How does an antibody grip a surface where short helices and loops mix greasy side chains with charges of both signs and exposed backbone? It has to cover the nonpolar parts without leaving buried polar groups short of partners. That is the problem posed by this site on the CdiI immunity protein domain-containing protein of Caulobacter mirabilis. Every structure and binding outcome here is computed, not measured.

The target sequence is: MEAFVELPGLLATFRQEVVAAGPGWGATIDALLKDWSRTRVETAIAEVDALLAAGLSEHDLGKRLWALGAEAFPDRTPVATLHDLRSHLAARL

The starting antibody Fv is: VH: EVQLVESGAEVKKPGSSVKVSCKASGGNINKLDISWVRQAPGQGLEWMGGINPKFGYTNYAQKFQGRVTITADRSTSTVYMELSGLRSEDTAVYYCARLRHEVLGQYLDLWGRGTLVTVSS VL: QSVLTQPPSASGTPGQRVTISCSGSSSNIGRLYVYWYQQLPGTAPKLLIYRNNERPSGVPDRFSGSKSGTSASLAISGLRSEDEADYYCATFDLSLVAIVFGGGTKLTVL

This is the structural model for those sequences.
């Protein structure tokens, strides 16, 4: 199985200081994605989709995201957080 | 200044289990992500796994999957590492260390002094 | 076999510059930051270099790091006897989903 390549860097934005920041998490993601190539965005979408398709419980998904770099979640579930991330990625295409 | 302190040295028989504790002085370990790293005598460092005590999330190195269990008791502010099915090659110094996540990596910026676990027949 | 490869030993004389290599792969050093740990005899490891080339507070500027492709290097300039220690590179591996260490390099100051 291929390792996650792009997702860990995006999961690092799931930190308390980023979640609580004035512009919010969504604006932070958009700023991070500003210079991403189409290929990087498509890779990240595929990685998010693979996690969503794995059938993990909310707890097991949270555990997986933490292992990959997430430290905090927005005021939402891990599944909802991944859907929000996917939406930001898709908007860049 | 936060310091991590492991429980004292232990001598164990093959086939038994060991449970090592890690506490923070000058801080609250419940607010820290913690990894465990071991080092056999004369050997290198080996990452075993880690825990986020707030959510109870764990991640284990494949080599130790099934033998290691890392837990947190939030009421006593203590992280534990339990290694089962001990063999002589498990003789090592066991460290707890603070795990930091960042955009392009994970690292250990604060280490305990370590505790020796000796497995002998 | 360590996931990251380091020479088992290195040596130099006081005042010299010495380098220690670390070789990885595209699943780790090729995509992620490299970290270096120093372990003085009889002590716990200590973070020496993070984010490839940054020094934590208290680490002298004669320690430096670099990264190219899937390899990294620790350089110690103005070598001193107190630099005699074991040095480990480390990184996160995306395939293993784990922190991985090099096998360590024993540095001797002659």
């Amino acid at each position: 199985m291929e390792a996650f390549v792009e997702l860990p860097g995006l999961l690092a934005t799931f930190r308390q200081e980023v979640v609580a920041a004035g512009p919010g998490w969504g604006a932070t993601i958009d700023a991070l994605l500003k210079d991403w190539s189409r290929t990087r965005v498509e890779t990240a979408i595929a990685e998010v989709d693979a996690l969503l398709a794995a059938g993990l419980s909310e707890h097991d998904l949270g555990k997986r995201l933490w292992a990959l770099g997430a430290e905090a979640f927005p005021d939402r579930t891990p599944v909802a957080t991944l859907h929000d991330l996917r939406s930001h990625l898709a908007a860049r295409l | 200044e936060v310091q991590l302190v492991e429980s004292g040295a232990e001598v164990k028989k093959p086939g038994s289990s060991v449970k090592v504790s890690c506490k923070a002085s000058g801080g609250n370990i419940n607010k820290l992500d913690i990894s465990w790293v071991r080092q056999a005598p004369g050997q290198g460092l080996e990452w075993m796994g880690g825990i986020n005590p707030k959510f109870g999330y764990t991640n284990y190195a494949q080599k130790f999957q099934g033998r290691v269990t890392i837990t947190a008791d939030r009421s006593t502010s203590t992280v534990y590492m339990e290694l089962s099915g001990l063999r002589s090659e498990d003789t090592a110094v066991y460290y707890c260390a603070r795990l930091r996540h960042e955009v392009l990596g994970q690292y250990l910026d604060l280490w305990g002094r370590g505790t020796l676990v000796t497995v002998s027949s | 076999q360590s996931v990251l490869t380091q020479p088992p030993s290195a040596s130099g004389t006081p005042g010299q510059r010495v380098t220690i290599s670390c070789s990885g792969s595209s699943s780790n050093i090729g995509r992620l930051y490299v970290y270096w740990y120093q372990q003085l005899p009889g002590t716990a490891p200590k973070l020496l270099i993070y984010r490839n080339n940054e020094r934590p507070s208290g680490v002298p500027d004669r320690f430096s790091g670099s990264k190219s492709g899937t390899s990294a290097s620790l350089a110690i300039s103005g070598l001193r006897s107190e630099d005699e220690a074991d040095y480990y590179c480390a990184t996160f591996d995306l395939s293993l989903v784990a922190i991985v260490f090099g096998g360590g390099t024993k540095l001797t100051v002659l």

Antibody residues carry H: for the heavy chain or L: for the light chain, numbered sequentially along each, while target residues have no prefix. Each variant is made from the best design so far, the incumbent, and compared with it.

True or false: Y to S at position H:57 weakens predicted binding? True, and by a wide margin. In CDR-H2, H:Y57 lies against H59, G62, K63 and W66. The variant cannot be placed reliably on the target, but serine is presumably too small to cover that stretch of helix.

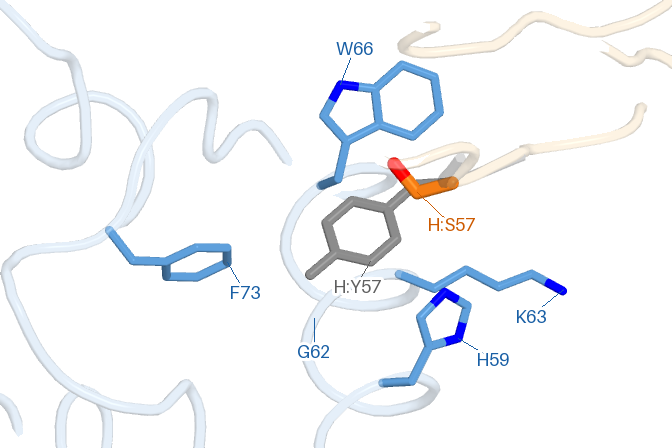
Y to S at position H:57 beside H59, G62, K63 and W66, with the old side chain gray, the new one orange and target residues blue. In every panel, a dashed line is a polar contact in that particular model; some don't hold up in repeat predictions, and the text doesn't count them.

Would G to R at position H:50, with H to D at position H:101, bind better or worse than the incumbent? Far worse, by prediction. H:G50 grazes W66, while H:H101 in CDR-H3 touches W66, G69 and E71 and hydrogen-bonds to R15 and the G69 backbone. No dependable pose emerges. Arginine may crowd W66, or aspartate may repel E71.

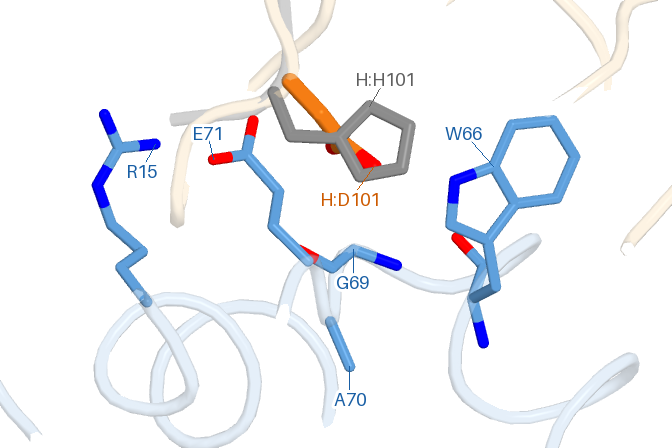
H to D at position H:101, near R15, W66, G69 and E71.

Is G to N at position H:50 a gain or a loss for binding? Seemingly neither; the prediction is a wash. Asparagine rests against W66, which glycine hardly reaches, but H:D33 and H:L99 lose their contacts with that ring. The changes plausibly cancel, and the incumbent stays.

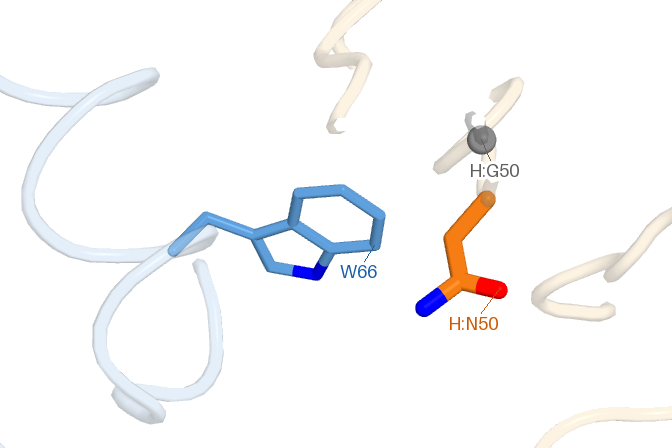
G to N at position H:50, beside W66.

True or false: I to N at position H:51, with N to W at position H:59, makes a weaker binder? True, a much weaker one is predicted. H:I51 only brushes W66, whereas H:N59 sits against W66 and A67. With no trustworthy pose, the cause is open: tryptophan may not fit, or losing isoleucine may unsettle CDR-H2.

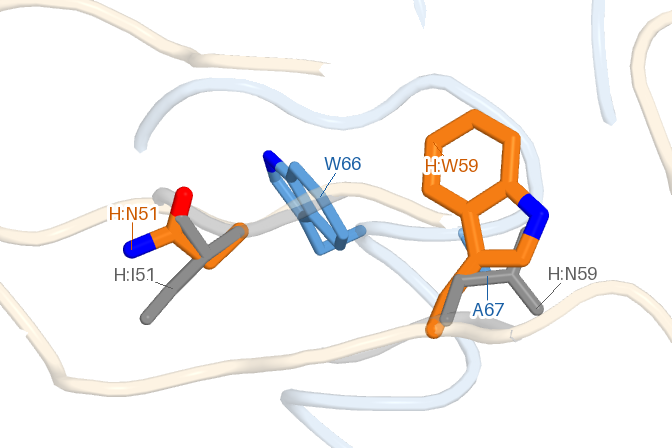
I to N at position H:51 and N to W at position H:59, with W66 and A67.

Would Y to E at position H:57 bind better or worse? Far worse in the model, which finds no convincing placement. Glutamate could in principle pair with K63, but that apparently cannot replace a broad ring lying along the helix.

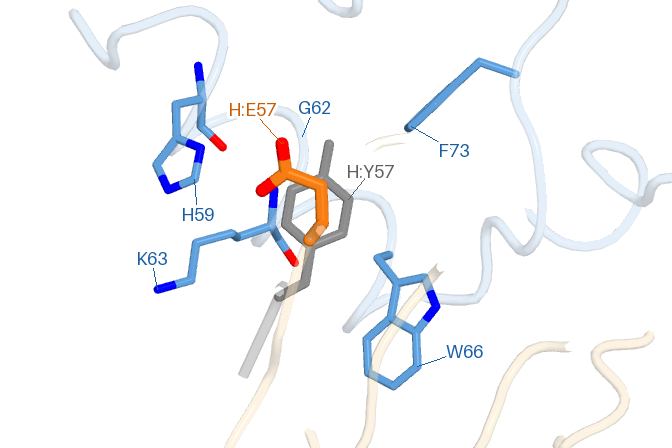
Y to E at position H:57, near H59, G62, K63 and W66.

Would you call Y to A at position H:57, with V to T at position H:103, a gain or a loss? A large predicted loss. Alanine removes the tyrosine ring, and threonine adds polarity where H:V103 meets A12. The new contacts are uncertain. Earlier variants make H:57 the likelier cause, though this pair cannot prove it.

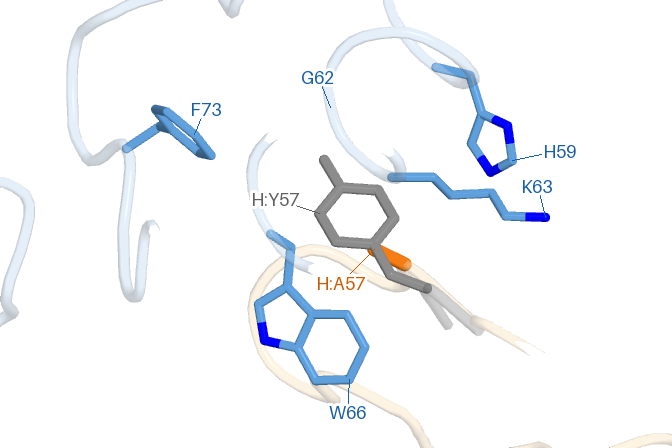
Y to A at position H:57, facing H59, G62, K63 and W66.

True or false: T to K at position H:58, with R to I at position L:31, weakens binding? True; predicted binding falls sharply, leaving no reliable pose. H:T58 only skims K63 and W66, and L:R31 in CDR-L1 skims V5. Such faint contacts do not explain the drop, although lysine might repel K63.

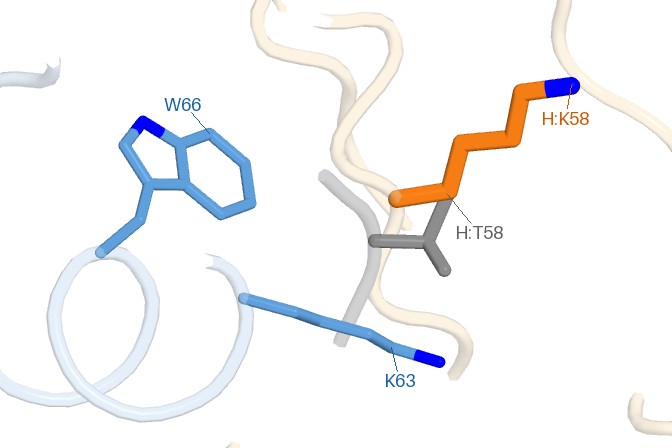
T to K at position H:58, near K63 and W66.

Would D to V at position H:33 bind better or worse than the incumbent? It is expected to bind far worse. H:D33 in CDR-H1 touches W66 and hydrogen-bonds to it, despite lying near the like charge of E71. The variant's pose is unresolved, but valine's side chain cannot accept that bond, which probably outweighs any relief from repulsion.

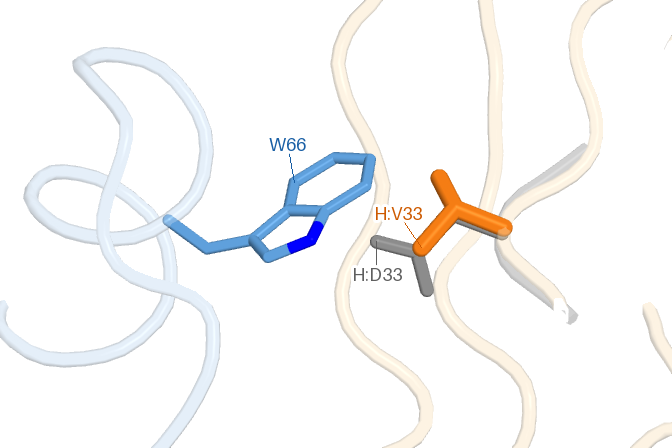
D to V at position H:33, beside W66.

Is Y to L at position H:57 a gain or a loss, in your view? A loss, as computed, though milder than with serine or glutamate. Leucine still meets G62, K63 and W66 but misses H59, and the H:D33 hydrogen bond to W66 disappears. Nonpolar bulk seems to do part of tyrosine's job.

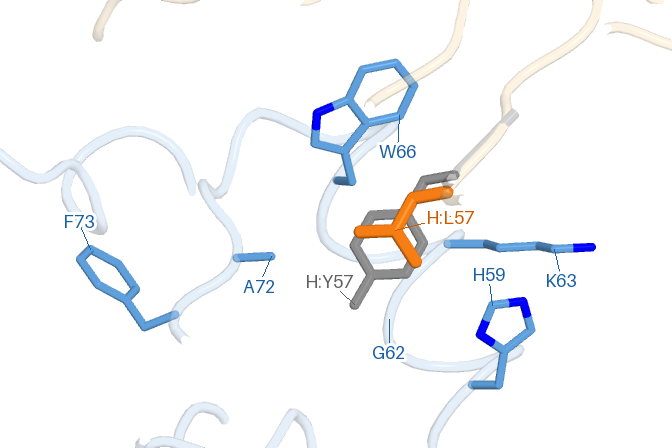
Y to L at position H:57, with H59, G62, K63 and W66.

True or false: Y to Q at position H:57 lowers predicted affinity? True, steeply. No credible pose replaces the tyrosine's contacts along the helix. Glutamine is neutral, so charge alone is unlikely to explain the glutamate result; both side chains lack a broad nonpolar face.

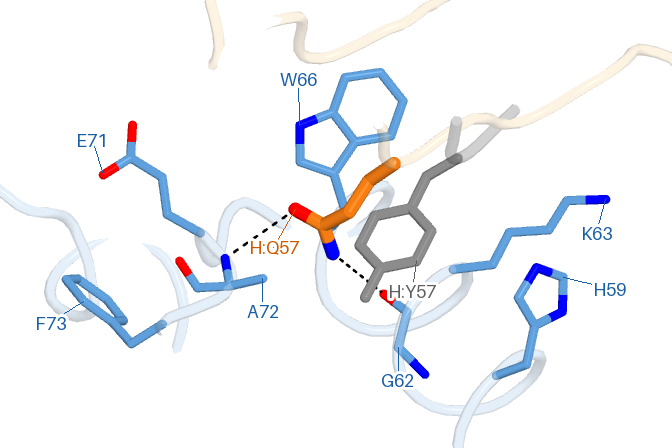
Y to Q at position H:57, among H59, G62, K63 and W66.

Would H to V at position H:101, with Q to L at position H:106, bind better or worse? Much worse, the model suggests, and its placement is uncertain. Valine may lack histidine's polar reach toward the G69 backbone. H:Q106 only grazes A67, L68 and G69, but its share cannot be separated.

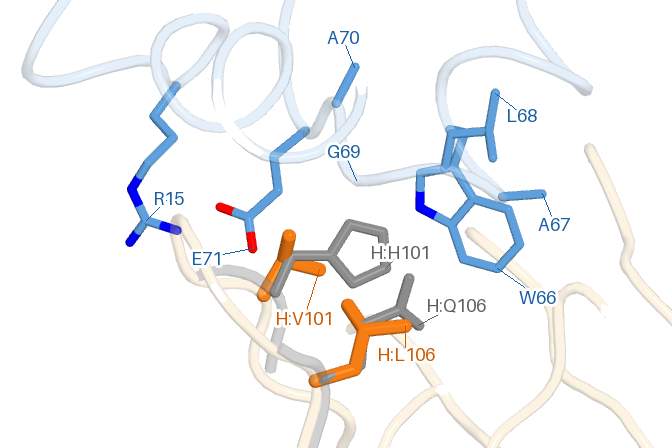
H to V at position H:101 and Q to L at position H:106, near W66, A67, L68 and G69.

Is H to K at position H:101 a gain or a loss? Seemingly a gain in predicted binding, and this variant becomes the incumbent. Lysine still lies against W66 and G69. It gives up the E71 contact and the hydrogen bonds to R15 and G69, and bonds to the W66 backbone instead. A long, positive donor plausibly suits the carbonyl oxygens exposed where a helix ends.

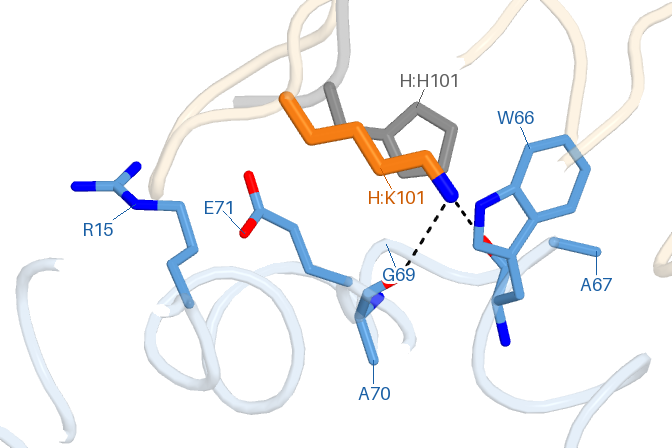
H to K at position H:101, with R15, W66, G69 and E71.

True or false: F to K at position H:55, with K to R at position H:101, makes a weaker binder? False; computed binding barely shifts, and neither edit is kept. H:F55 rests on A72, F73 and P74, which lysine only brushes. H:R101 keeps the bond to the W66 backbone and adds bonds to R15 and the A70 backbone, while H:D33 loses its bond to W66. Gains and losses may offset each other.

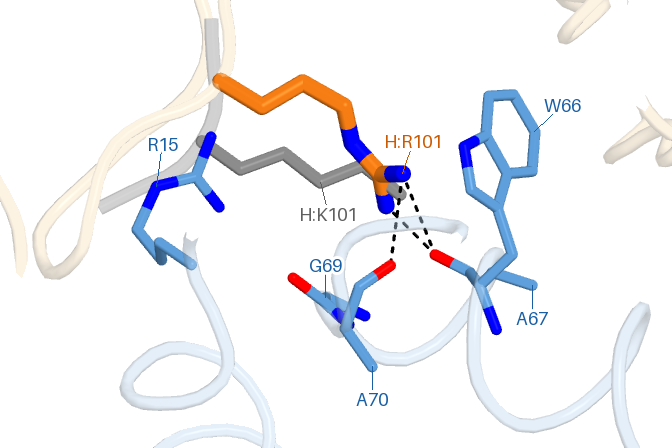
K to R at position H:101, near R15, W66, G69 and A70.

Would V to D at position H:103 bind better or worse than the incumbent? Better, by prediction, so the edit carries forward. In the incumbent this CDR-H3 valine leans on target residue L32, whereas aspartate just skims G9, A12 and R15. Elsewhere, L:R31 loses both a salt bridge to E6 and an unfavorable approach to R40. Attraction to R15 is conceivable, but the contacts do not clearly explain the gain.

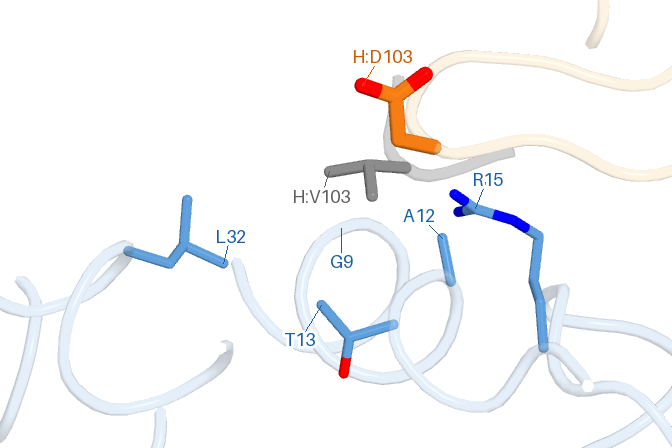
V to D at position H:103, with target residues G9, A12, R15 and L32.

Would you judge G to S at position H:56, with L to N at position L:94, a gain or a loss? A modelled gain, and both edits join the incumbent. Serine grazes H59 as glycine does, and asparagine in CDR-L3 takes over leucine's contact with P8. L:R31 regains its E6 salt bridge, along with its proximity to R40. The benefit may be indirect, and neither edit can claim it alone.

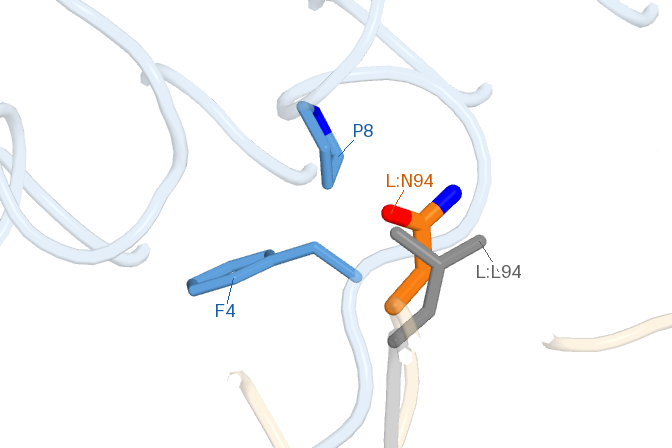
L to N at position L:94, beside F4 and P8.

True or false: N to D at position H:52, with T to D at position H:58, weakens binding? False; the prediction hardly moves, and the incumbent stands. H:D52 preserves the contact with W66, and H:D58 turns a glancing touch on K63 into a salt bridge. The cost of stripping water from the new charges may consume the benefit.

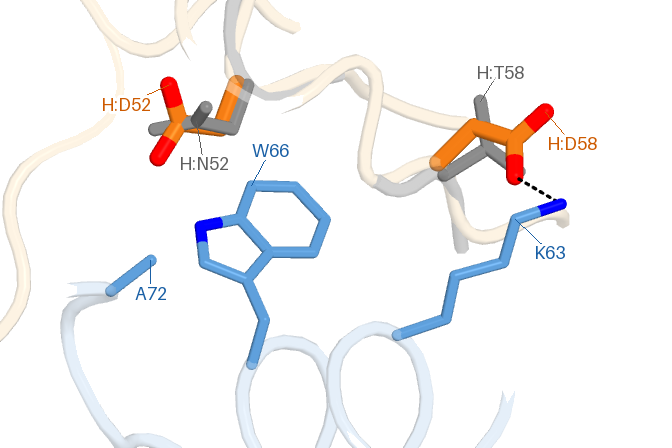
N to D at position H:52 and T to D at position H:58, with K63, W66 and A72.

Would K to D at position H:101 bind better or worse? Far worse, as modelled, with no secure pose. In the incumbent, H:K101 hydrogen-bonds to the backbones of W66 and A70. An aspartate side chain cannot donate such bonds and would probably be repelled by the carbonyls and nearby E71.

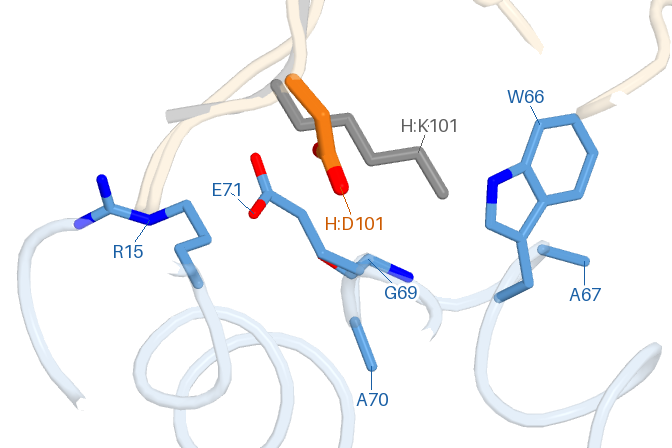
K to D at position H:101, near W66, G69, A70 and E71.

Is D to L at position H:33, with Y to W at position H:57, a gain or a loss? A heavy loss in predicted binding. Leucine touches W66 without hydrogen-bonding to it. Tryptophan keeps the helix contacts, trades A72 for F73 and bonds to the H59 backbone, but H:F55 loses its hold on A72, F73 and P74. Either the missing W66 bond or the displaced phenylalanine could be responsible.

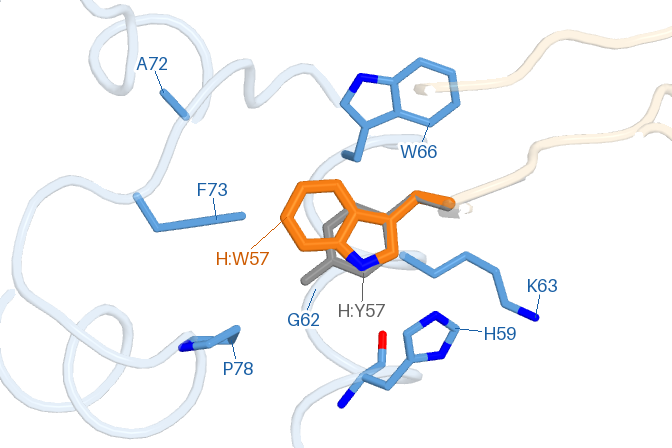
Y to W at position H:57, with H59, K63, W66, A72 and F73.

The best design overall combines H to K at position H:101, V to D at position H:103, G to S at position H:56 and L to N at position L:94. It is predicted to bind far better than the start, with a confidently modelled interface.

Its sequence is: VH: EVQLVESGAEVKKPGSSVKVSCKASGGNINKLDISWVRQAPGQGLEWMGGINPKFSYTNYAQKFQGRVTITADRSTSTVYMELSGLRSEDTAVYYCARLRKEDLGQYLDLWGRGTLVTVSS VL: QSVLTQPPSASGTPGQRVTISCSGSSSNIGRLYVYWYQQLPGTAPKLLIYRNNERPSGVPDRFSGSKSGTSASLAISGLRSEDEADYYCATFDNSLVAIVFGGGTKLTVL

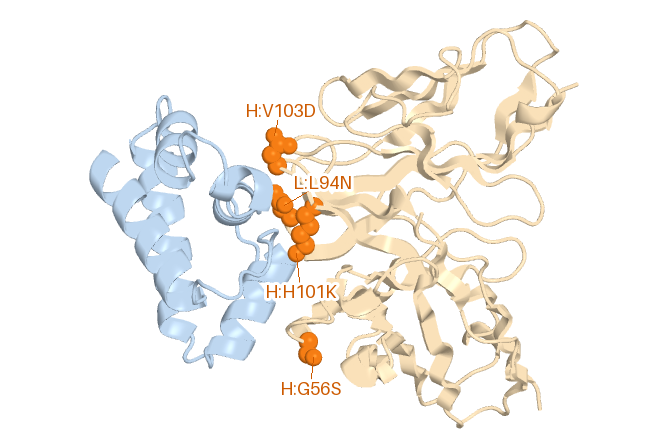
The whole final complex, with the target pale blue, the binder pale orange and side chains that differ from the start as orange spheres.

The predictions favor a binder that surrounds W66, with a hydrogen-bond acceptor at H:33 and close contact from H:N52, H:Y57, H:N59 and H:L99. Tyrosine is the best residue tried at H:57, where it spans the helix from H59 to W66. Position H:101 favors a long, positive donor for the backbone of W66 and A70: lysine, or possibly arginine. Around this core, H:F55 covers A72 to P74, L:V97 covers A67 and L68, and L:R31 pairs with E6. The edges accept polar residues, with H:D103 favored alone and H:S56 and L:N94 as a pair.

The same predictions argue against small or flexible polar side chains at H:57, an acid at H:101 and a purely nonpolar residue at H:33. They also give little reward to a new contact that comes at the expense of those already holding W66.